# Minibinder substitutions against a Halomicroarcula DUF433 protein

The binder covered a mostly helical surface of a DUF433 domain-containing protein from Halomicroarcula, where acidic side chains lay among hydrophobic ones.

Target sequence, possibly one domain of the protein: MGQHRHLDLSGSEPAIAGTRISVLDVYHISSELDDEEAEKTLFDDWDLNEEQVEAALSYYRENESEMRDIQEQKSEAVNS

Starting minibinder, 75 residues: SSIRDKILEDFKRYVRENGFDPEEPSWVVLQKAAVKLYDPDASEEEIVRSIKERFPYVGEKIARAFARILRKYAQ

Predicted structure:
């Protein structure tokens, strides 16, 4: 299965190791933008590589329940 | 500059004025996704709903502020 060497799982949510970019951020960019704009954001603006992005998206797919819980927890914090 | 660029500039200004970093990844996600909701025929309420459906963690205040910025360019 995918290695977590590109991810930091020690914080409040899964993130790309060495960055403040979360798995959820990568997921939303990939799902909300067309391919060209998503690739520009991930690879050019955020200076990620394909392995980091693949690790994040694989983590999301393999852990959908956790990722949904994280989104709900963030919604409660922002709304309060 | 394009309408898209003007909207993005206004989003950044709003985020900054409220004490946040518009370049933080979660804010970048919201700005880039929300600018795609620009629709001169969509009501403020429809835009607020669309934002909250896509981003459950975004609260009413932020969703409405972004919707109003989009509506500014629809008039």
């Amino acid at each position: 299965m995918g290695q977590h060497r590109h991810l930091d799982l020690s914080g409040s949510e899964p993130a790309i190791a060495g960055t403040r970019i979360s798995v959820l951020d990568v997921y939303h960019i990939s799902s909300e933008l067309d391919d060209e704009e998503a690739e520009k954001t991930l690879f050019d603006d955020w200076d990620l590589n394909e392995e980091q992005v693949e690790a994040a998206l694989s983590y999301y797919r393999e852990n959908e329940s956790e990722m949904r819980d994280i989104q709900e927890q963030k919604s409660e914090a922002v709304n309060s | 500059s394009s309408i898209r660029d003007k909207i993005l500039e206004d989003f950044k200004r709003y985020v900054r004025e409220n004490g946040f970093d518009p370049e933080e990844p979660s804010w970048v996600v919201l700005q880039k996704a929300a600018v795609k909701l620009y629709d001169p025929d969509a009501s403020e309420e429809e835009i607020v709903r669309s934002i909250k459906e896509r981003f459950p963690y975004v609260g009413e205040k932020i969703a409405r502020a972004f919707a109003r910025i989009l509506r500014k360019y629809a008039q």

The binder's second helix lay across target residues including Asp25, His28, Ile29, Glu32, Leu33 and Trp46. Its third helix and the following loop met target His28 and Glu32 and reached toward Lys74 and Ser75.

All structures and effects on binding were computational predictions, not measurements. Each mutant was built on and compared with the working design, the best sequence up to that point, and only improvements were carried forward.

## 1. Phe55Tyr

Binder Phe55, in the loop after helix 3, rested against target His28 and Glu32. With tyrosine there, predicted binding was reduced. Tyr55 hydrogen-bonded to Glu32 but left His28, and binder Ala33 lost its contact with Glu32. The larger, more polar side chain may have cost more in packing than its hydrogen bond repaid.

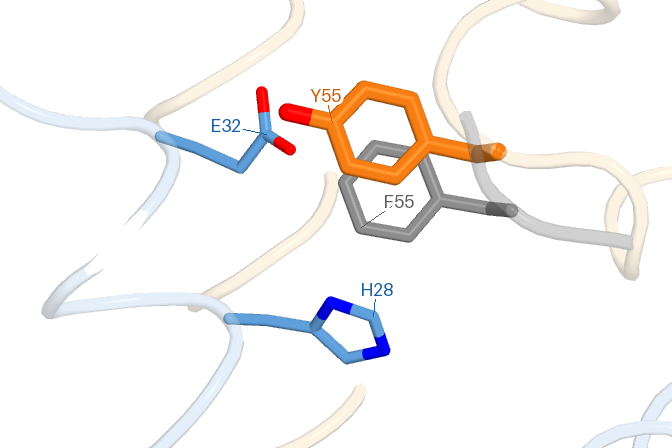
Phe55Tyr beside target His28 and Glu32, with the old side chain gray, the new one orange and target residues blue. In every panel, a dashed line is a polar contact in that particular model; the text goes by what most predictions agree on, which may be fewer bonds.

## 2. Glu60Lys

In helix 4, binder Glu60 only grazed target Asn79. Reversing its charge left predicted binding unchanged. Lys60 found no lasting partner, which suggested that the position lay too far out for its charge to matter.

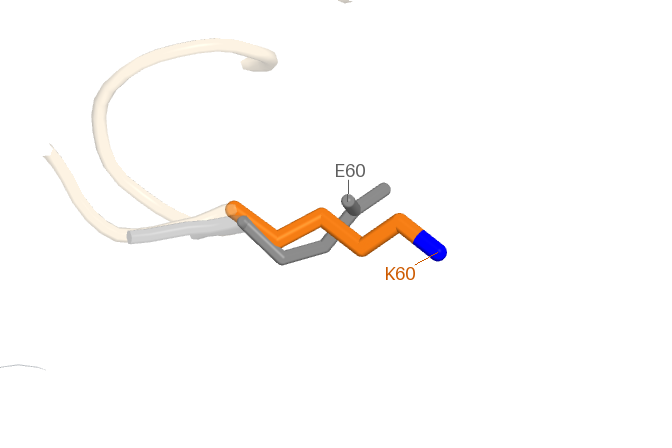
Glu60Lys, with no target residue close enough to draw.

## 3. Lys36Glu

Binder Lys36, on helix 2, lay against target Leu33. The glutamate mutant underperformed in silico. Glu36 made no stable target contact, and binder Lys32 now sat near the like charge of target Lys40. Lost packing was a likely cause, perhaps along with repulsion from the acidic residues around Leu33.

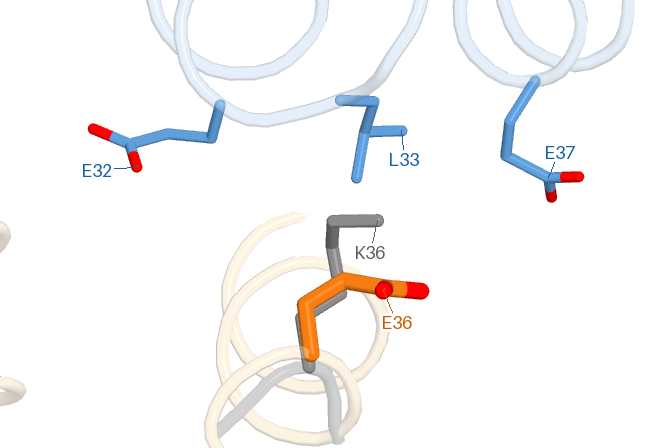
Lys36Glu with target Glu32, Leu33 and Glu37.

## 4. Ala33Ile

The methyl group of binder Ala33, on helix 2, touched target Glu32. Isoleucine was predicted to strengthen binding, and this mutant became the working design. Ile33 reached both His28 and Glu32 of the target, while binder Phe55 gave up its Glu32 contact. The larger branched side chain probably filled the space against the target helix more fully.

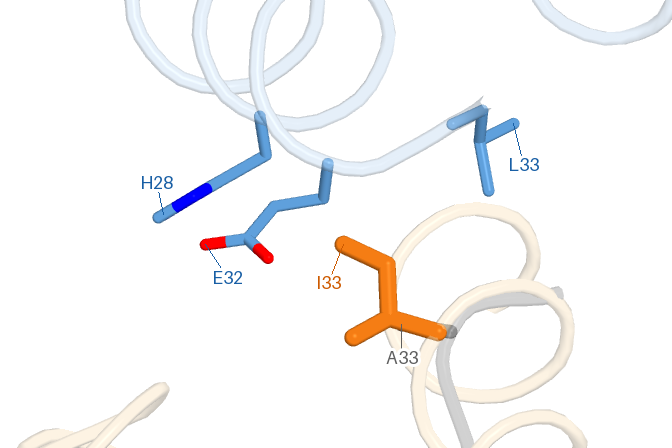
Ala33Ile with target His28, Glu32 and Leu33.

## 5. Lys6Leu

Binder Lys6, on helix 1, had no persistent contact with the target. The leucine mutant ranked about the same. Leu6 also stayed clear of the interface, presumably leaving the target indifferent to the lost charge.

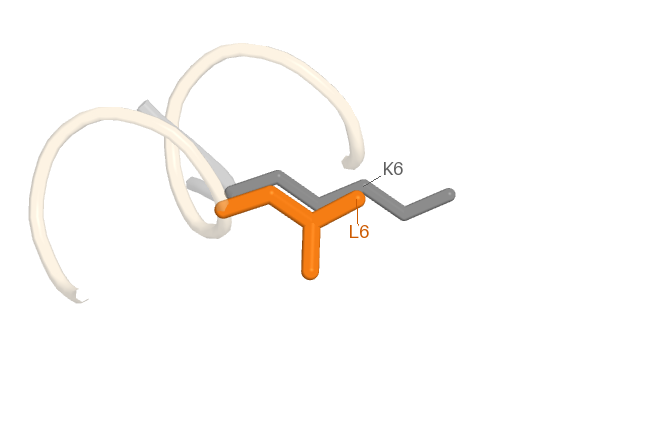
Lys6Leu, with no target residue in drawing range.

## 6. Leu8Lys

Also on helix 1, binder Leu8 lacked a regular target partner. The modelled interface deteriorated with lysine in its place. Lys8 did not engage the target either, and binder Lys36 gained a salt bridge to target Asp34, so the contacts did not explain the decline. The new charge may have disturbed the binder's own packing.

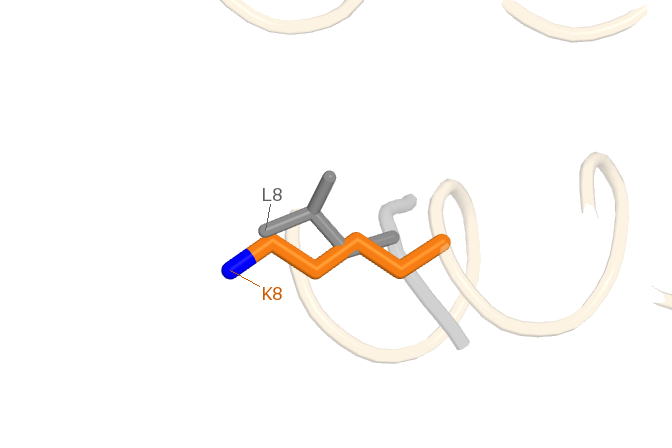
Leu8Lys, with no target residue near enough to show.

## 7. Glu24Asp

Binder Glu24, in the loop before helix 2, formed a salt bridge with target Arg20. Shortening it to aspartate made no appreciable difference to predicted binding. Asp24 kept the bridge, and binder Lys36 gained one to target Glu37. Either acid appeared long enough to reach the arginine.

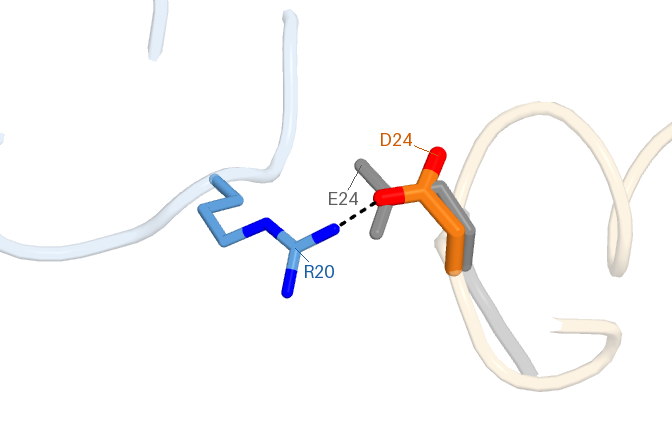
Glu24Asp beside target Arg20.

## 8. Lys32Leu

From helix 2, binder Lys32 packed against target Leu33 and Thr41 and paired with Glu37. Predicted binding was unchanged by leucine. Leu32 preserved both packing contacts, while binder Lys36 took over the salt bridge to Glu37. An aliphatic chain seemed sufficient here, at least with another lysine nearby.

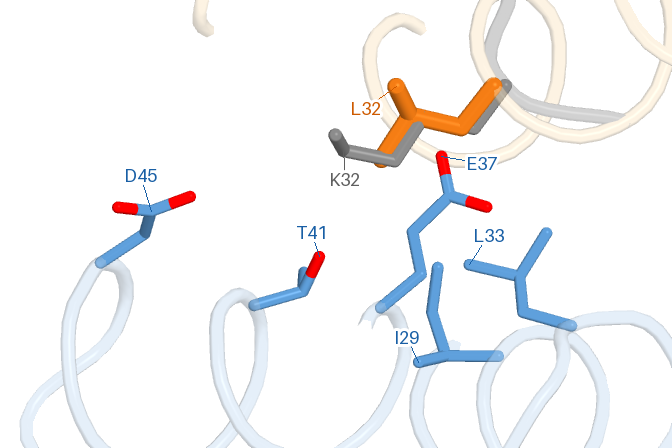
Lys32Leu among target Ile29, Leu33, Glu37, Thr41 and Asp45.

## 9. Gln31Ile

Binder Gln31 sat on helix 2 without consistently touching the target. The isoleucine mutant ranked worse. Ile31 likewise found no partner, and binder Phe55 lost its packing against target His28. The effect was probably indirect, perhaps through a shift in how the binder's helices sat together.

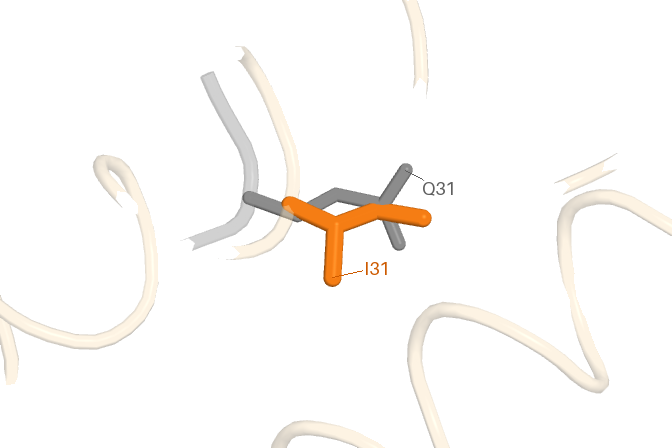
Gln31Ile, with no target residue close enough to appear.

## 10. Glu24Arg

This substitution reversed the charge of binder Glu24, the loop residue paired with target Arg20. The mutant ranked level with the working design. Arg24 placed a positive charge near Arg20 where the salt bridge had been, so that pairing apparently contributed little.

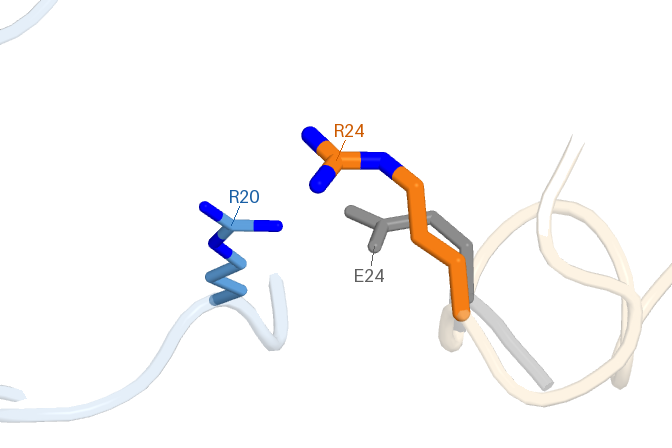
Glu24Arg beside target Arg20.

## 11. Asp21Ile

In the same loop, binder Asp21 made only glancing contact with target Arg20. Isoleucine neither improved nor reduced predicted binding. Ile21 had no sustained target contact, again suggesting that little depended on an acid near Arg20.

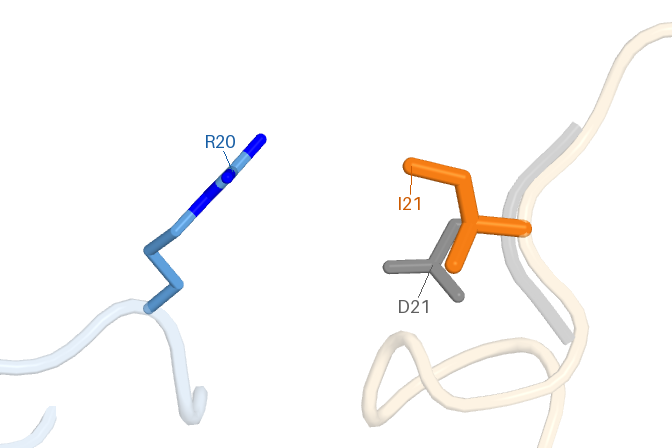
Asp21Ile near target Arg20.

## 12. Phe55Leu

In the working design, the ring of binder loop residue Phe55 leaned on target His28. Leucine improved predicted binding by a large margin and was carried forward alongside Ile33. Leu55 retained the His28 contact, and binder Tyr57 now met His28 while Ile33 lost it. Binder Arg54 added packing against target Glu32, and binder Lys36 formed a salt bridge to Glu37. The smaller side chain plausibly let its neighbours settle more closely, consistent with the poorer result for the bulkier tyrosine.

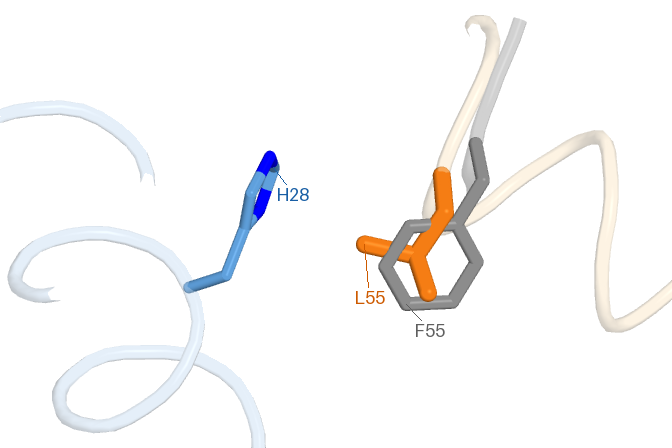
Phe55Leu beside target His28.

## 13. Arg54Tyr

Binder Arg54, on helix 3, both packed against target Glu32 and formed a salt bridge with it. Tyrosine was predicted to weaken binding. Tyr54 kept the packing but could not pair charges. That loss was the likely cause, and a new bridge from binder Lys32 to target Glu37 did not make up for it.

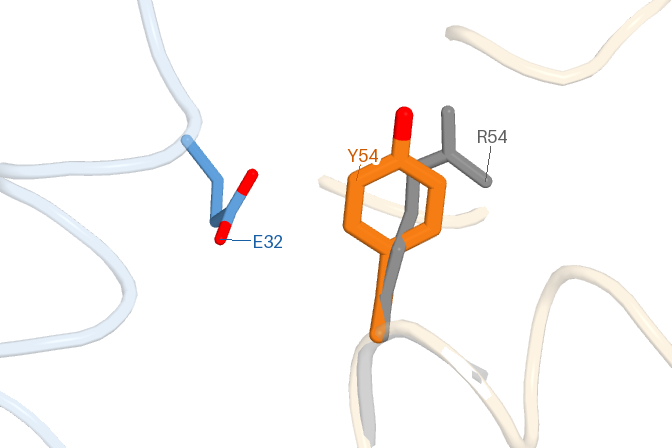
Arg54Tyr beside target Glu32.

## 14. Glu24Asp

With Leu55 in place, binder loop residue Glu24 only brushed target Arg20. Aspartate left predicted binding unchanged in this background too. Asp24 formed a salt bridge to Arg20, while binder Tyr57 lost contact with target His28. The two changes may have been minor or may have offset each other.

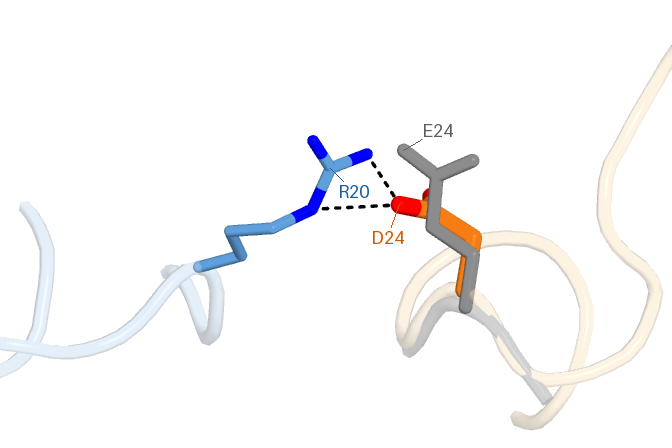
Glu24Asp with target Arg20.

## 15. Lys36Ile

On helix 2, binder Lys36 now touched target Leu33 and paired with Glu37. The isoleucine mutant performed about equally in silico. Ile36 stayed against Leu33, while binder Lys32 bridged to Glu37, hydrogen-bonded to target Thr41 and approached the positive target Lys40. Together with the glutamate result, this suggested that covering Leu33 mattered more than a positive charge at this position.

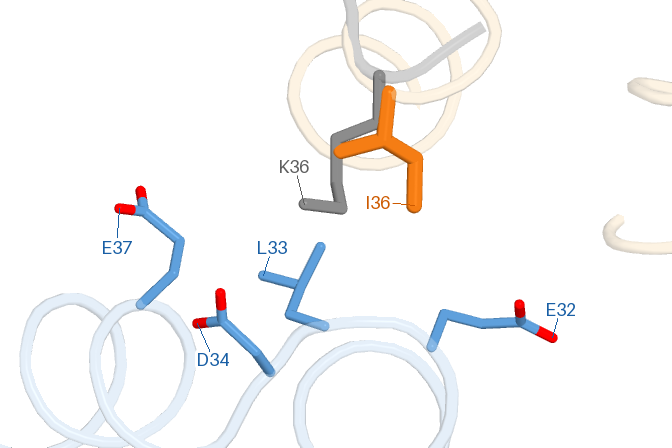
Lys36Ile with target Glu32, Leu33, Asp34 and Glu37.

## 16. Lys32Met

Binder Lys32 on helix 2 spanned target Leu33 and Thr41 in the working design. Methionine reduced predicted binding. Met32 held on to Leu33 alone. Since the tolerated leucine had kept both contacts in an earlier background, losing Thr41 was a plausible cause.

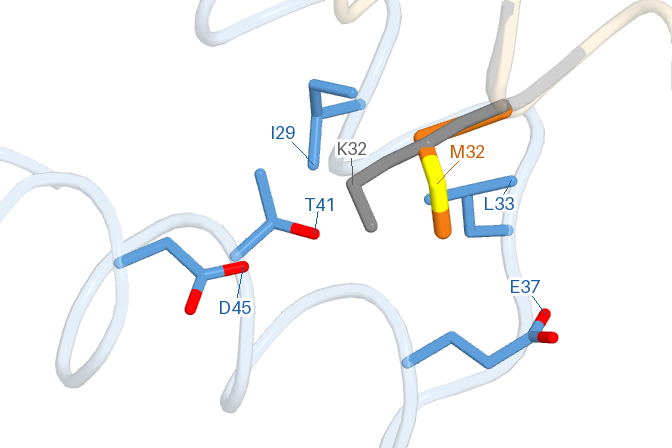
Lys32Met among target Ile29, Leu33, Glu37, Thr41 and Asp45.

## 17. Lys32Phe

Here an aromatic ring replaced binder Lys32, which lay against target Leu33 and Thr41. The modelled interface deteriorated sharply. Phe32 contacted only Leu33, and binder Tyr57 came away from target His28. The rigid ring probably fitted poorly, missing Thr41 and also unsettling packing farther along the interface.

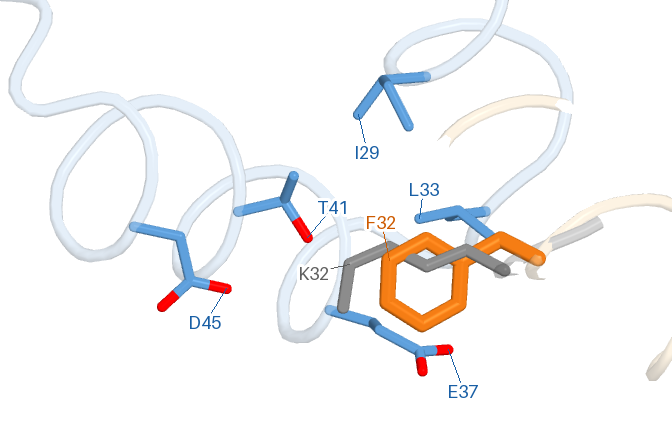
Lys32Phe among target Ile29, Leu33, Glu37, Thr41 and Asp45.

## The final design and what the target wants

The best design combined Ala33Ile and Phe55Leu. It ranked far better than the start, and its interface was predicted with confidence.

Final sequence: SSIRDKILEDFKRYVRENGFDPEEPSWVVLQKIAVKLYDPDASEEEIVRSIKERLPYVGEKIARAFARILRKYAQ

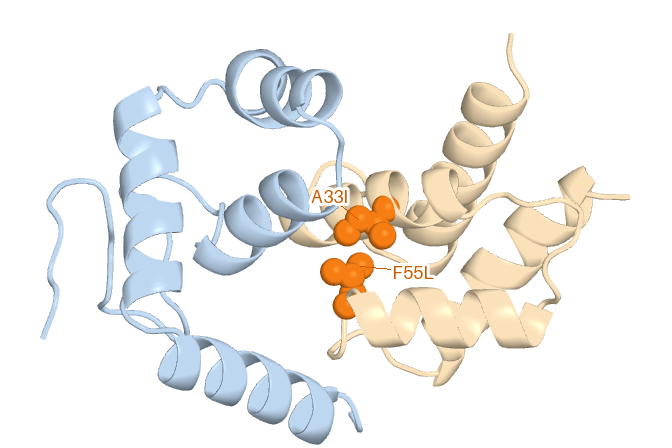
The final complex, with the target pale blue, the binder pale orange and the Ala33Ile and Phe55Leu side chains as orange spheres.

The predictions favored branched aliphatic side chains facing target His28 and Glu32: isoleucine at binder position 33 and, above all, leucine at 55, next to an Arg54 that paired with Glu32. Binder position 32 did best with lysine or leucine, which reached both target Leu33 and Thr41, and position 36 with lysine or isoleucine against Leu33. Binder Arg4, Pro25, Val28, Val29, Pro56 and Tyr57 also carried the modelled interface but were never varied, whereas the substitutions at 6, 21, 24 and 60 made little difference.

The predictions disfavored aromatic rings at binder positions 32, 54 and 55, methionine at 32 and glutamate at 36. They also favored keeping binder Leu8 and Gln31 over the replacements tried, although neither had a lasting contact with the target.